# Fitting a Minibinder to a Hydrophobic Surface of NUDT7

A surface made largely of leucine, isoleucine, valine and phenylalanine offers few side chains for hydrogen bonds or ion pairs. A binder must match its shape closely enough to displace water, while leaving no polar group buried without a partner. Such is the problem posed by this site on the peroxisomal coenzyme A diphosphatase NUDT7-like isoform X1 of Hyperolius riggenbachi.

The target sequence, which may represent one domain of the protein: MSVMTTAGAQAEDQQSLRKKLKTLMSRYNVGSRFANIPLQKASILLPVVIKEGRLHTILTVRSMKLSVMPGQVCFPGGRQDPGDQDYVETALRESREEIGLCPNQVEVIGNFVPCISMPPAVYVVTPVVGIVEDTFQPTSNPKEVTDVLCIPLEFFLSRDHCTVVVCMSEQ

The starting design, a minibinder of 72 residues: QLVLDRKFMARLFGLRYRDRIPEKVRKVYKEIKKNGSDLTKEELVEFFRVTFYVEDDDEEAKEKIKETLDSF

The two are predicted to dock like this:
Amino acid sequence: MSVMTTAGAQAEDQQSLRKKLKTLMSRYNVGSRFANIPLQKASILLPVVIKEGRLHTILTVRSMKLSVMPGQVCFPGGRQDPGDQDYVETALRESREEIGLCPNQVEVIGNFVPCISMPPAVYVVTPVVGIVEDTFQPTSNPKEVTDVLCIPLEFFLSRDHCTVVVCMSEQ
Amino acid sequence: QLVLDRKFMARLFGLRYRDRIPEKVRKVYKEIKKNGSDLTKEELVEFFRVTFYVEDDDEEAKEKIKETLDSF
């Protein structure tokens, strides 16, 4: 009995997973529903990389030189700048600065339900979900990032390993 | 089966608001009020429910949010 061709299955798995992710995001996408809340705004990128039919994410380890939360594991992201048009631009700009992710290497498929980050200031943090090309090679900014991790999403299903901090860039 | 849902996101961010909902609502609402807001109380209840990852069927948490906002 021959094994089913992995190449064909891999290609359909990528397209099928991509379509499933977009469908899922359409159920949770809040758009700009809370964009006008008079609170400070921040965005993070929730990067999704499809490797070998499995979902992975990309995380940063903050530089030990930073004054806030050195060495913590974070998604790429930061505060909204005055020049950003929206929370998507914030997430992509910060991702480029921190890990060298170019906007043409990521397909934004929506944003997830925002959360509140309070210490030290109150921020509405919008998680922007983006599918990242599996050919992306991170180029960490050593002033901000010590390491870049690519981790299977199922790792976060373990109960005691899901601690990720939303870290604001000093600027 | 991988599901990006409300429970997954709450675990991912380590959100622990349930025991301190009135305190958290007060802190955030004071900041909103300081900056001015056109939002109705109904809109604020929904904002807090969503951003604290309160499930639709968690009536105790929803009631705490409503009671706290009504105290203003």

All structures and effects on binding described here come from computation, not from experiment. Each design adds one mutation to the baseline, the best design so far, and is compared with it. Mutations are always in the binder.

## Side chains along the helices

Changing glutamate 46 to leucine gives a design that ranks far worse. In the baseline, this helix 3 glutamate forms a salt bridge with target Arg33, whereas the mutant cannot be placed reliably on the target. Leucine has no charge to offer arginine, so the lost ion pair is a likely cause.

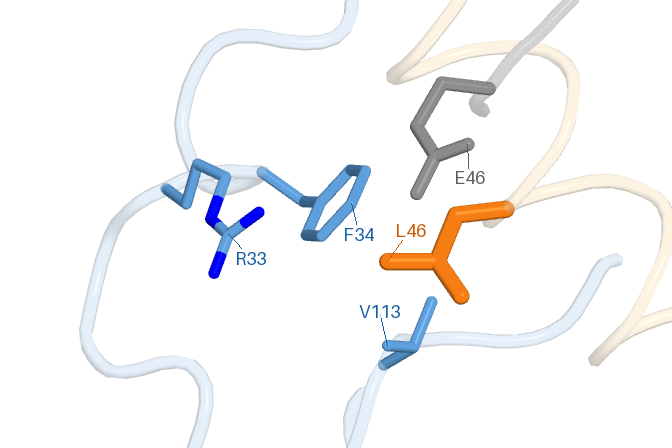
Glutamate 46 to leucine, with the old side chain in gray, the new one in orange, and target Arg33, Phe34 and Val113 in blue. Only one of the repeated predictions is pictured each time, with dashes for its possible hydrogen bonds; a bond that most other predictions lack is treated as absent in the text.

With valine 28 to leucine, predicted affinity is much lower. Val28, in helix 2, rests against target Met118 and Val122, and no dependable binding mode emerges once it is replaced. Both side chains are nonpolar, which points to shape: the longer leucine may not fit where the compact valine does.

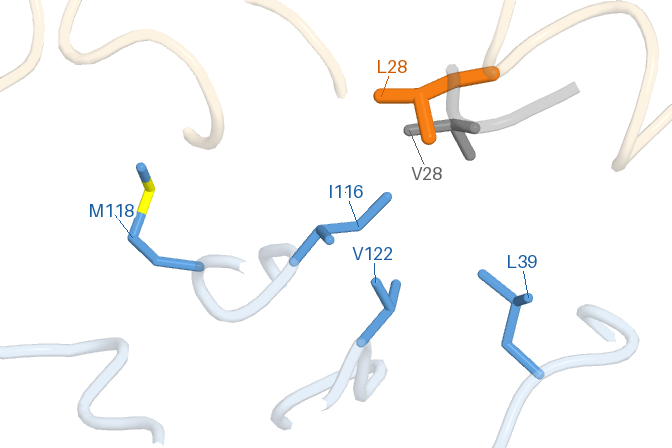
Valine 28 to leucine, beside target Leu39, Ile116, Met118 and Val122.

Mutating phenylalanine 13 to tyrosine is predicted to be very harmful. The original ring projects from helix 1 among target Ile44, Cys115, Pro127 and Val166; with tyrosine, the arrangement of the complex becomes uncertain. The only addition is a hydroxyl, which probably finds too little room or no hydrogen-bonding partner in these nonpolar surroundings.

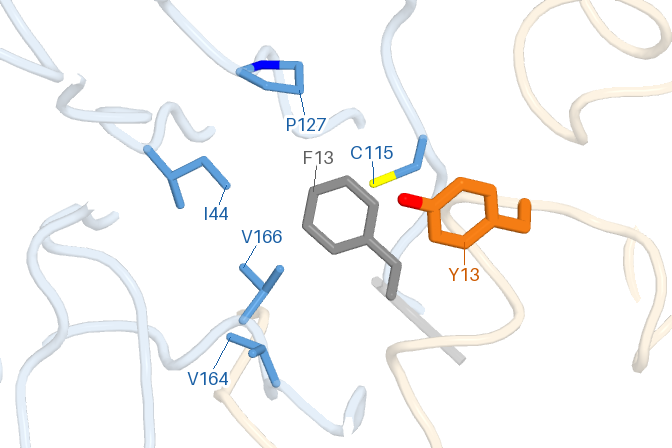
Phenylalanine 13 to tyrosine, overlaid on the baseline pose, with target Ile44, Cys115, Pro127, Val164 and Val166.

The design carrying threonine 51 to serine ranks worse. From helix 3, threonine contacts target Pro114 and Ile116. The mutant sits differently on the target, with serine against Cys115 and Ile116 and hydrogen-bonded to the Ile116 backbone. That new bond apparently does not compensate for the missing methyl group and the altered fit.

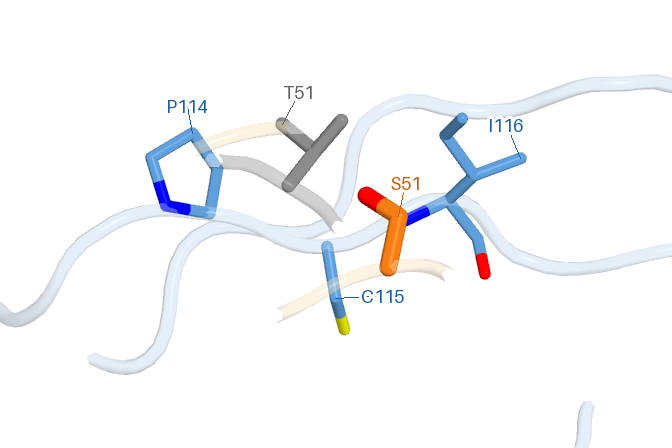
Threonine 51 to serine, alongside target Pro114, Cys115 and Ile116.

Leucine 12 to glutamine is expected to reduce affinity. Leu12, in helix 1, lies against target Phe75, Phe156 and Val164, and shares a backbone hydrogen bond with the last. Glutamine keeps no lasting contact. The binder shifts, and although its Phe52 reaches target Met118, its Leu2, Phe8 and Met9 leave target Leu55, Leu157 and Phe112, respectively. A polar amide seems poorly suited to this aromatic patch.

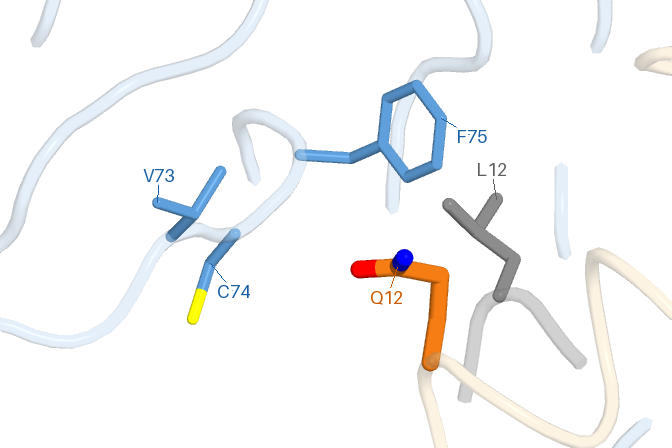
Leucine 12 to glutamine, with the old binder overlaid on the new pose, near target Val73, Cys74 and Phe75.

A much weaker binder is expected from asparagine 35 to tryptophan. This helix 2 asparagine touches target Pro38 and hydrogen-bonds to its backbone. The mutant has no well-defined position on the target, plausibly because a bulky indole cannot reproduce the geometry of the small amide.

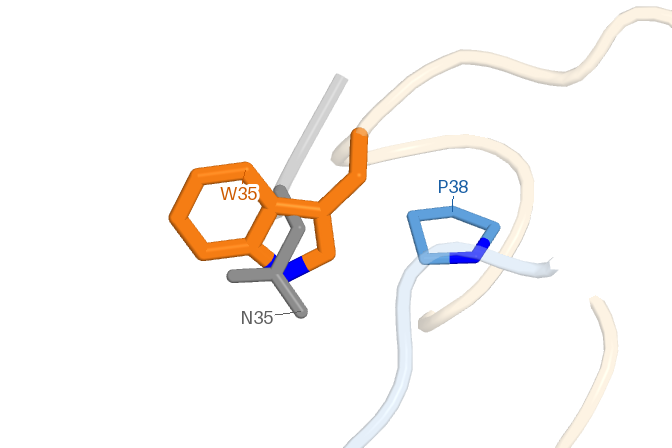
Asparagine 35 to tryptophan, next to target Pro38.

## The loops and neighboring helices

Predicted affinity is lower after changing tyrosine 17 to phenylalanine. The loop residue Tyr17 hydrogen-bonds to the backbone of target Ile116, and the model gives no trustworthy complex for the mutant. Phenylalanine keeps the ring, so the hydroxyl appears to matter. Compare binder position 13: the value of a hydroxyl seems to depend on whether it has a partner.

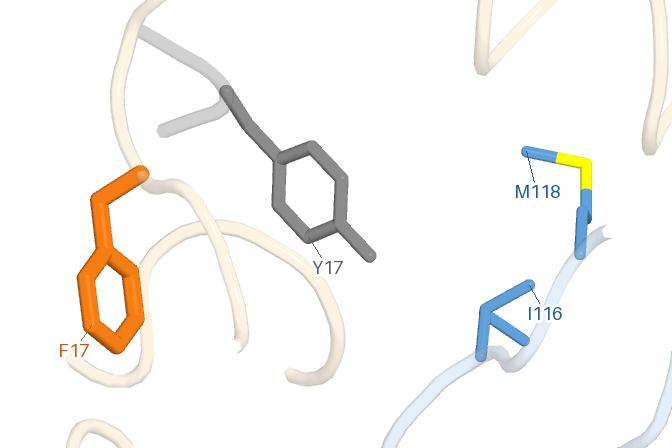
Tyrosine 17 to phenylalanine, near target Ile116 and Met118.

Leucine 4 to alanine is predicted to be harmful. From the N-terminal loop, leucine reaches target Leu24, while alanine makes no consistent contact. Binder Leu2 and Met9 also lose target Leu55 and Leu46, respectively, and binder Arg11 loses its hydrogen bond to the target Leu157 backbone. Leu4 may therefore help hold this whole segment in place.

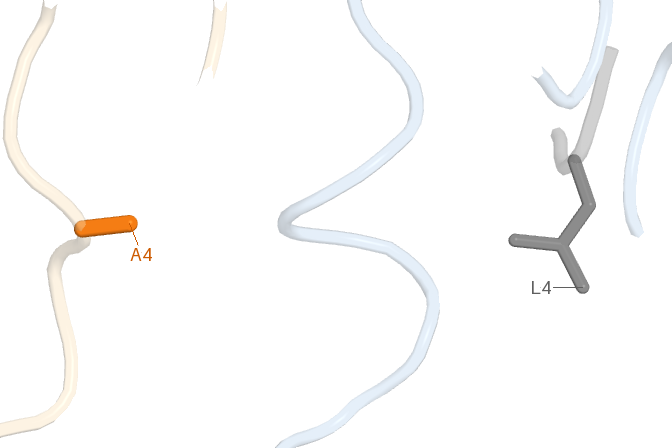
Leucine 4 to alanine, with the old binder overlaid on the new pose and no target residue close enough to be drawn.

Changing leucine 12 to glycine yields a design that ranks worse. The side chain that met target Phe75, Phe156 and Val164 is gone, and the binder's placement is unresolved. Beyond giving up nonpolar surface, the flexible glycine may loosen helix 1.

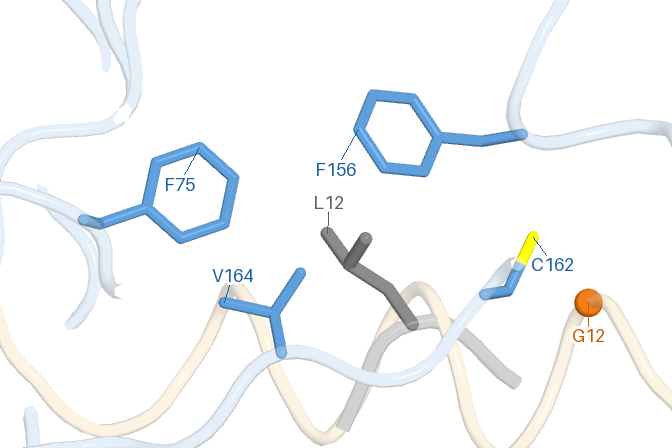
Leucine 12 to glycine, overlaid on the baseline pose, with target Phe75, Phe156, Cys162 and Val164.

Glutamate 31 to serine is expected to reduce affinity sharply. Although charged, this helix 2 glutamate leans on the nonpolar target residues Leu39 and Val122. The serine design settles into no convincing complex. Glutamate's methylene groups can supply hydrophobic contact, and serine is probably too short to do the same.

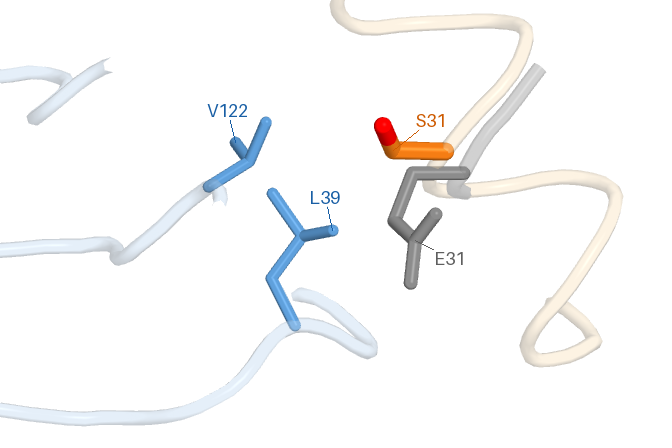
Glutamate 31 to serine, beside target Leu39 and Val122.

With leucine 4 to valine, the design is expected to be a weaker binder. Its orientation is too uncertain to say what becomes of the contact with target Leu24. Since valine and alanine are both nonpolar and both shorter than leucine, their results suggest that this position needs reach.

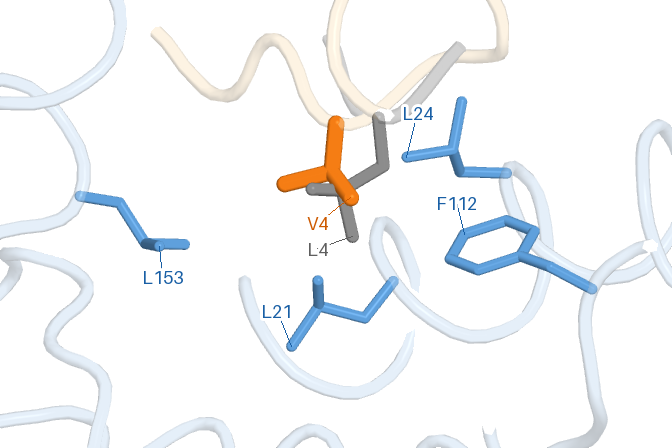
Leucine 4 to valine, among target Leu21, Leu24, Phe112 and Leu153.

For leucine 12 to proline, predicted affinity is lower. No reliable arrangement replaces the leucine's fit against target Phe75, Phe156 and Val164. Proline lacks a backbone amide hydrogen and can distort a helix, but the simplest inference covering glutamine, glycine and proline is that each removes a well-matched hydrophobic side chain.

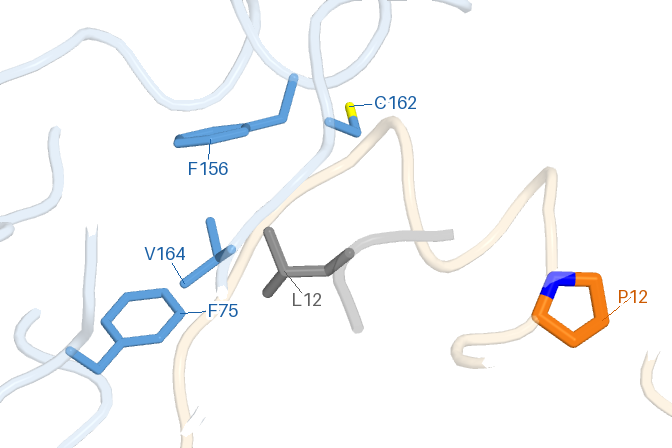
Leucine 12 to proline, overlaid on the baseline pose, with target Phe75, Phe156, Cys162 and Val164.

The mutation of phenylalanine 47 to leucine ranks worse. This helix 3 ring spans target Phe34, Ile37, Leu39, Ile116 and Val124, and without it the binding mode is unclear. Leucine is presumably too small to cover so broad a patch. The starting design remains the baseline.

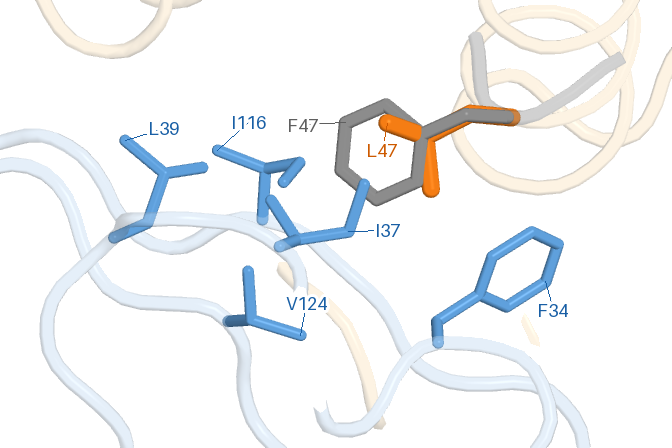
Phenylalanine 47 to leucine, overlaid on the baseline pose, with target Phe34, Ile37, Leu39, Ile116 and Val124.

## Helix 2 and the N-terminal region

Lysine 24 to valine is expected to enhance affinity greatly, and this design becomes the baseline. The helix 2 lysine lies along target Met118, which valine only grazes. Elsewhere, binder Leu2 gains target Lys20, and binder Val3 gains target Leu153 and Glu154, while binder Phe13 and Val28 lose target Pro127 and Met118, respectively. Removing a flexible, charged side chain beside methionine may help, but the contacts do not explain so large an effect.

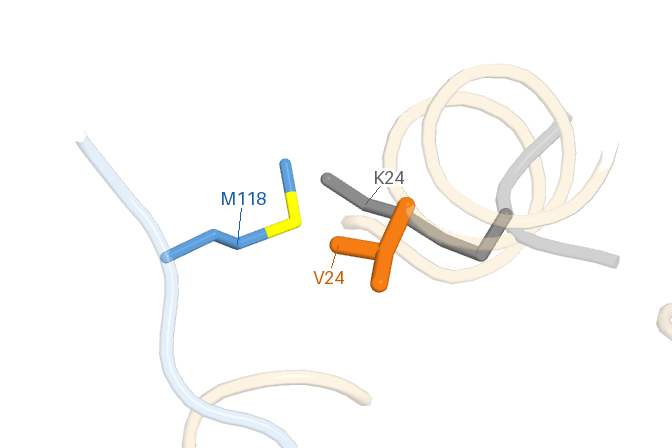
Lysine 24 to valine, next to target Met118.

Changing methionine 9 to glutamine is predicted to be helpful, and the mutation is carried forward with Val24. In helix 1, methionine touches target Leu46, Phe112 and Pro127, of which glutamine keeps only Phe112. Binder Phe13, however, now meets target Phe112 and regains Pro127, so glutamine may leave that ring room to settle. This reading is tentative, because the binder also loses its Leu2 contact with target Lys20, its Val3 contact with target Glu154 and its Arg11 hydrogen bond to target Leu157.

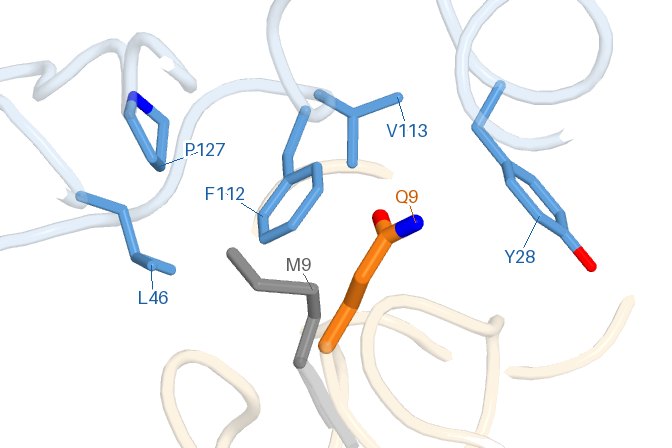
Methionine 9 to glutamine, among target Tyr28, Leu46, Phe112, Val113 and Pro127.

Adding isoleucine 32 to leucine gives a design that ranks better and becomes the baseline. Both isomers, in helix 2, nestle against target Ile37, Pro38 and Leu39, and the gain in contact is distant, between binder Leu4 and target Leu46. The local contacts thus offer no explanation, although leucine's greater preference for helices may contribute.

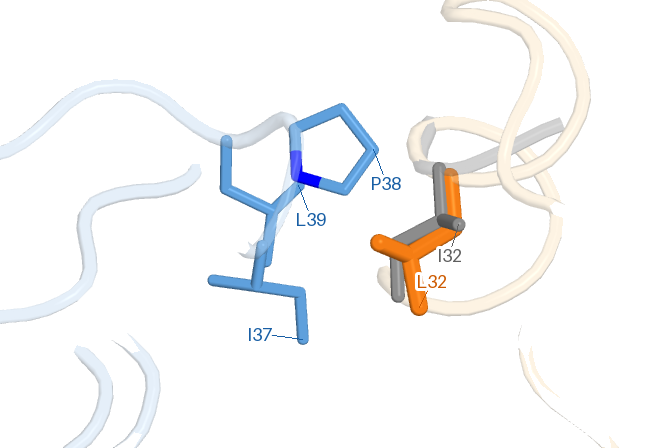
Isoleucine 32 to leucine, beside target Ile37, Pro38 and Leu39.

Leucine 2 to tyrosine is predicted to be harmless, ranking about the same, and the baseline is unchanged. In this baseline the loop leucine has no persistent contact, and tyrosine merely brushes target Leu157. Binder Arg11 gains a hydrogen bond to the target Ser158 backbone, without evident benefit. Position 2 seems to contribute little with either side chain.

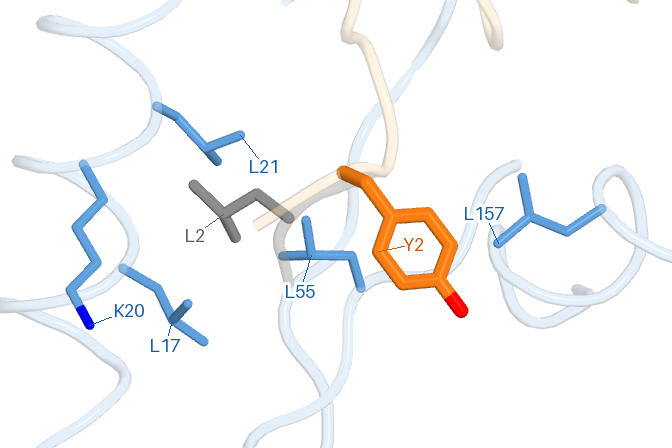
Leucine 2 to tyrosine, with target Leu17, Lys20, Leu21, Leu55 and Leu157.

With valine 24 to alanine, predicted affinity is lower, so valine stays. Val24 sits against target Met118 in the current baseline, whereas alanine hardly reaches it. Binder Val28 loses target Ile116, and binder Leu4 trades target Leu46 for Leu21. Binder Asp5 and Arg6 come against target Tyr28, but Arg6 loses its backbone hydrogen bond to that residue. Taken with the lysine result, this suggests that position 24 suits a nonpolar side chain of intermediate size.

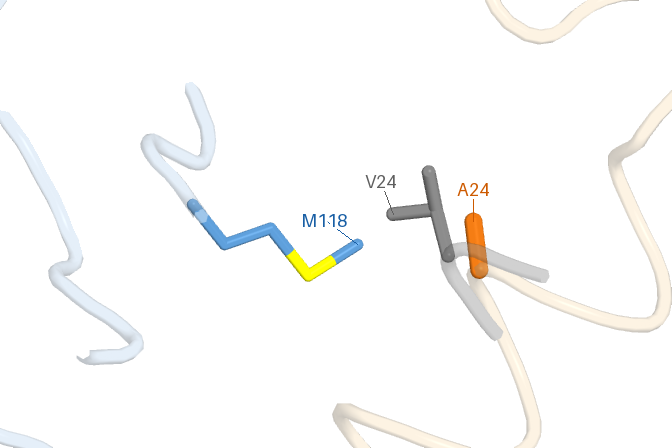
Valine 24 to alanine, next to target Met118.

## The interface as a whole

The best design combines lysine 24 to valine, methionine 9 to glutamine and isoleucine 32 to leucine. It ranks far better than the starting design, and its interface is predicted with confidence.

Its sequence: QLVLDRKFQARLFGLRYRDRIPEVVRKVYKELKKNGSDLTKEELVEFFRVTFYVEDDDEEAKEKIKETLDSF

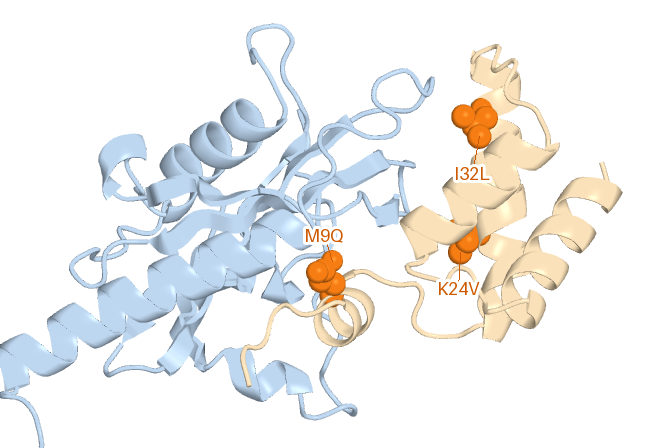
The final complex, with the target in pale blue, the binder in pale orange and the side chains that differ from the start as orange spheres.

The predictions favor a binder built around large hydrophobic side chains. Leu12 covers target Phe75 and Phe156, Phe13 fills the patch around target Ile44, Phe112 and Pro127, and Phe47 spans the surface around target Phe34 and Ile116. Around them, size and shape appear to matter closely: leucine is preferred at binder positions 4 and 32, valine at 24 and 28, and threonine at 51. More hydrophobicity is not always favored, since glutamine outranks methionine at position 9.

The predictions also favor keeping binder Glu46 opposite target Arg33, Asn35 at the backbone of target Pro38, and the long Glu31 across target Leu39 and Val122. Tyrosine is preferred to phenylalanine at binder position 17, although its initial hydrogen bond is not among the final contacts. The changes to avoid are shortening the hydrophobic anchors, placing polar groups at positions 12 or 13, putting glycine or proline at 12, enlarging the side chains at 28 or 35, and removing the charge at 46.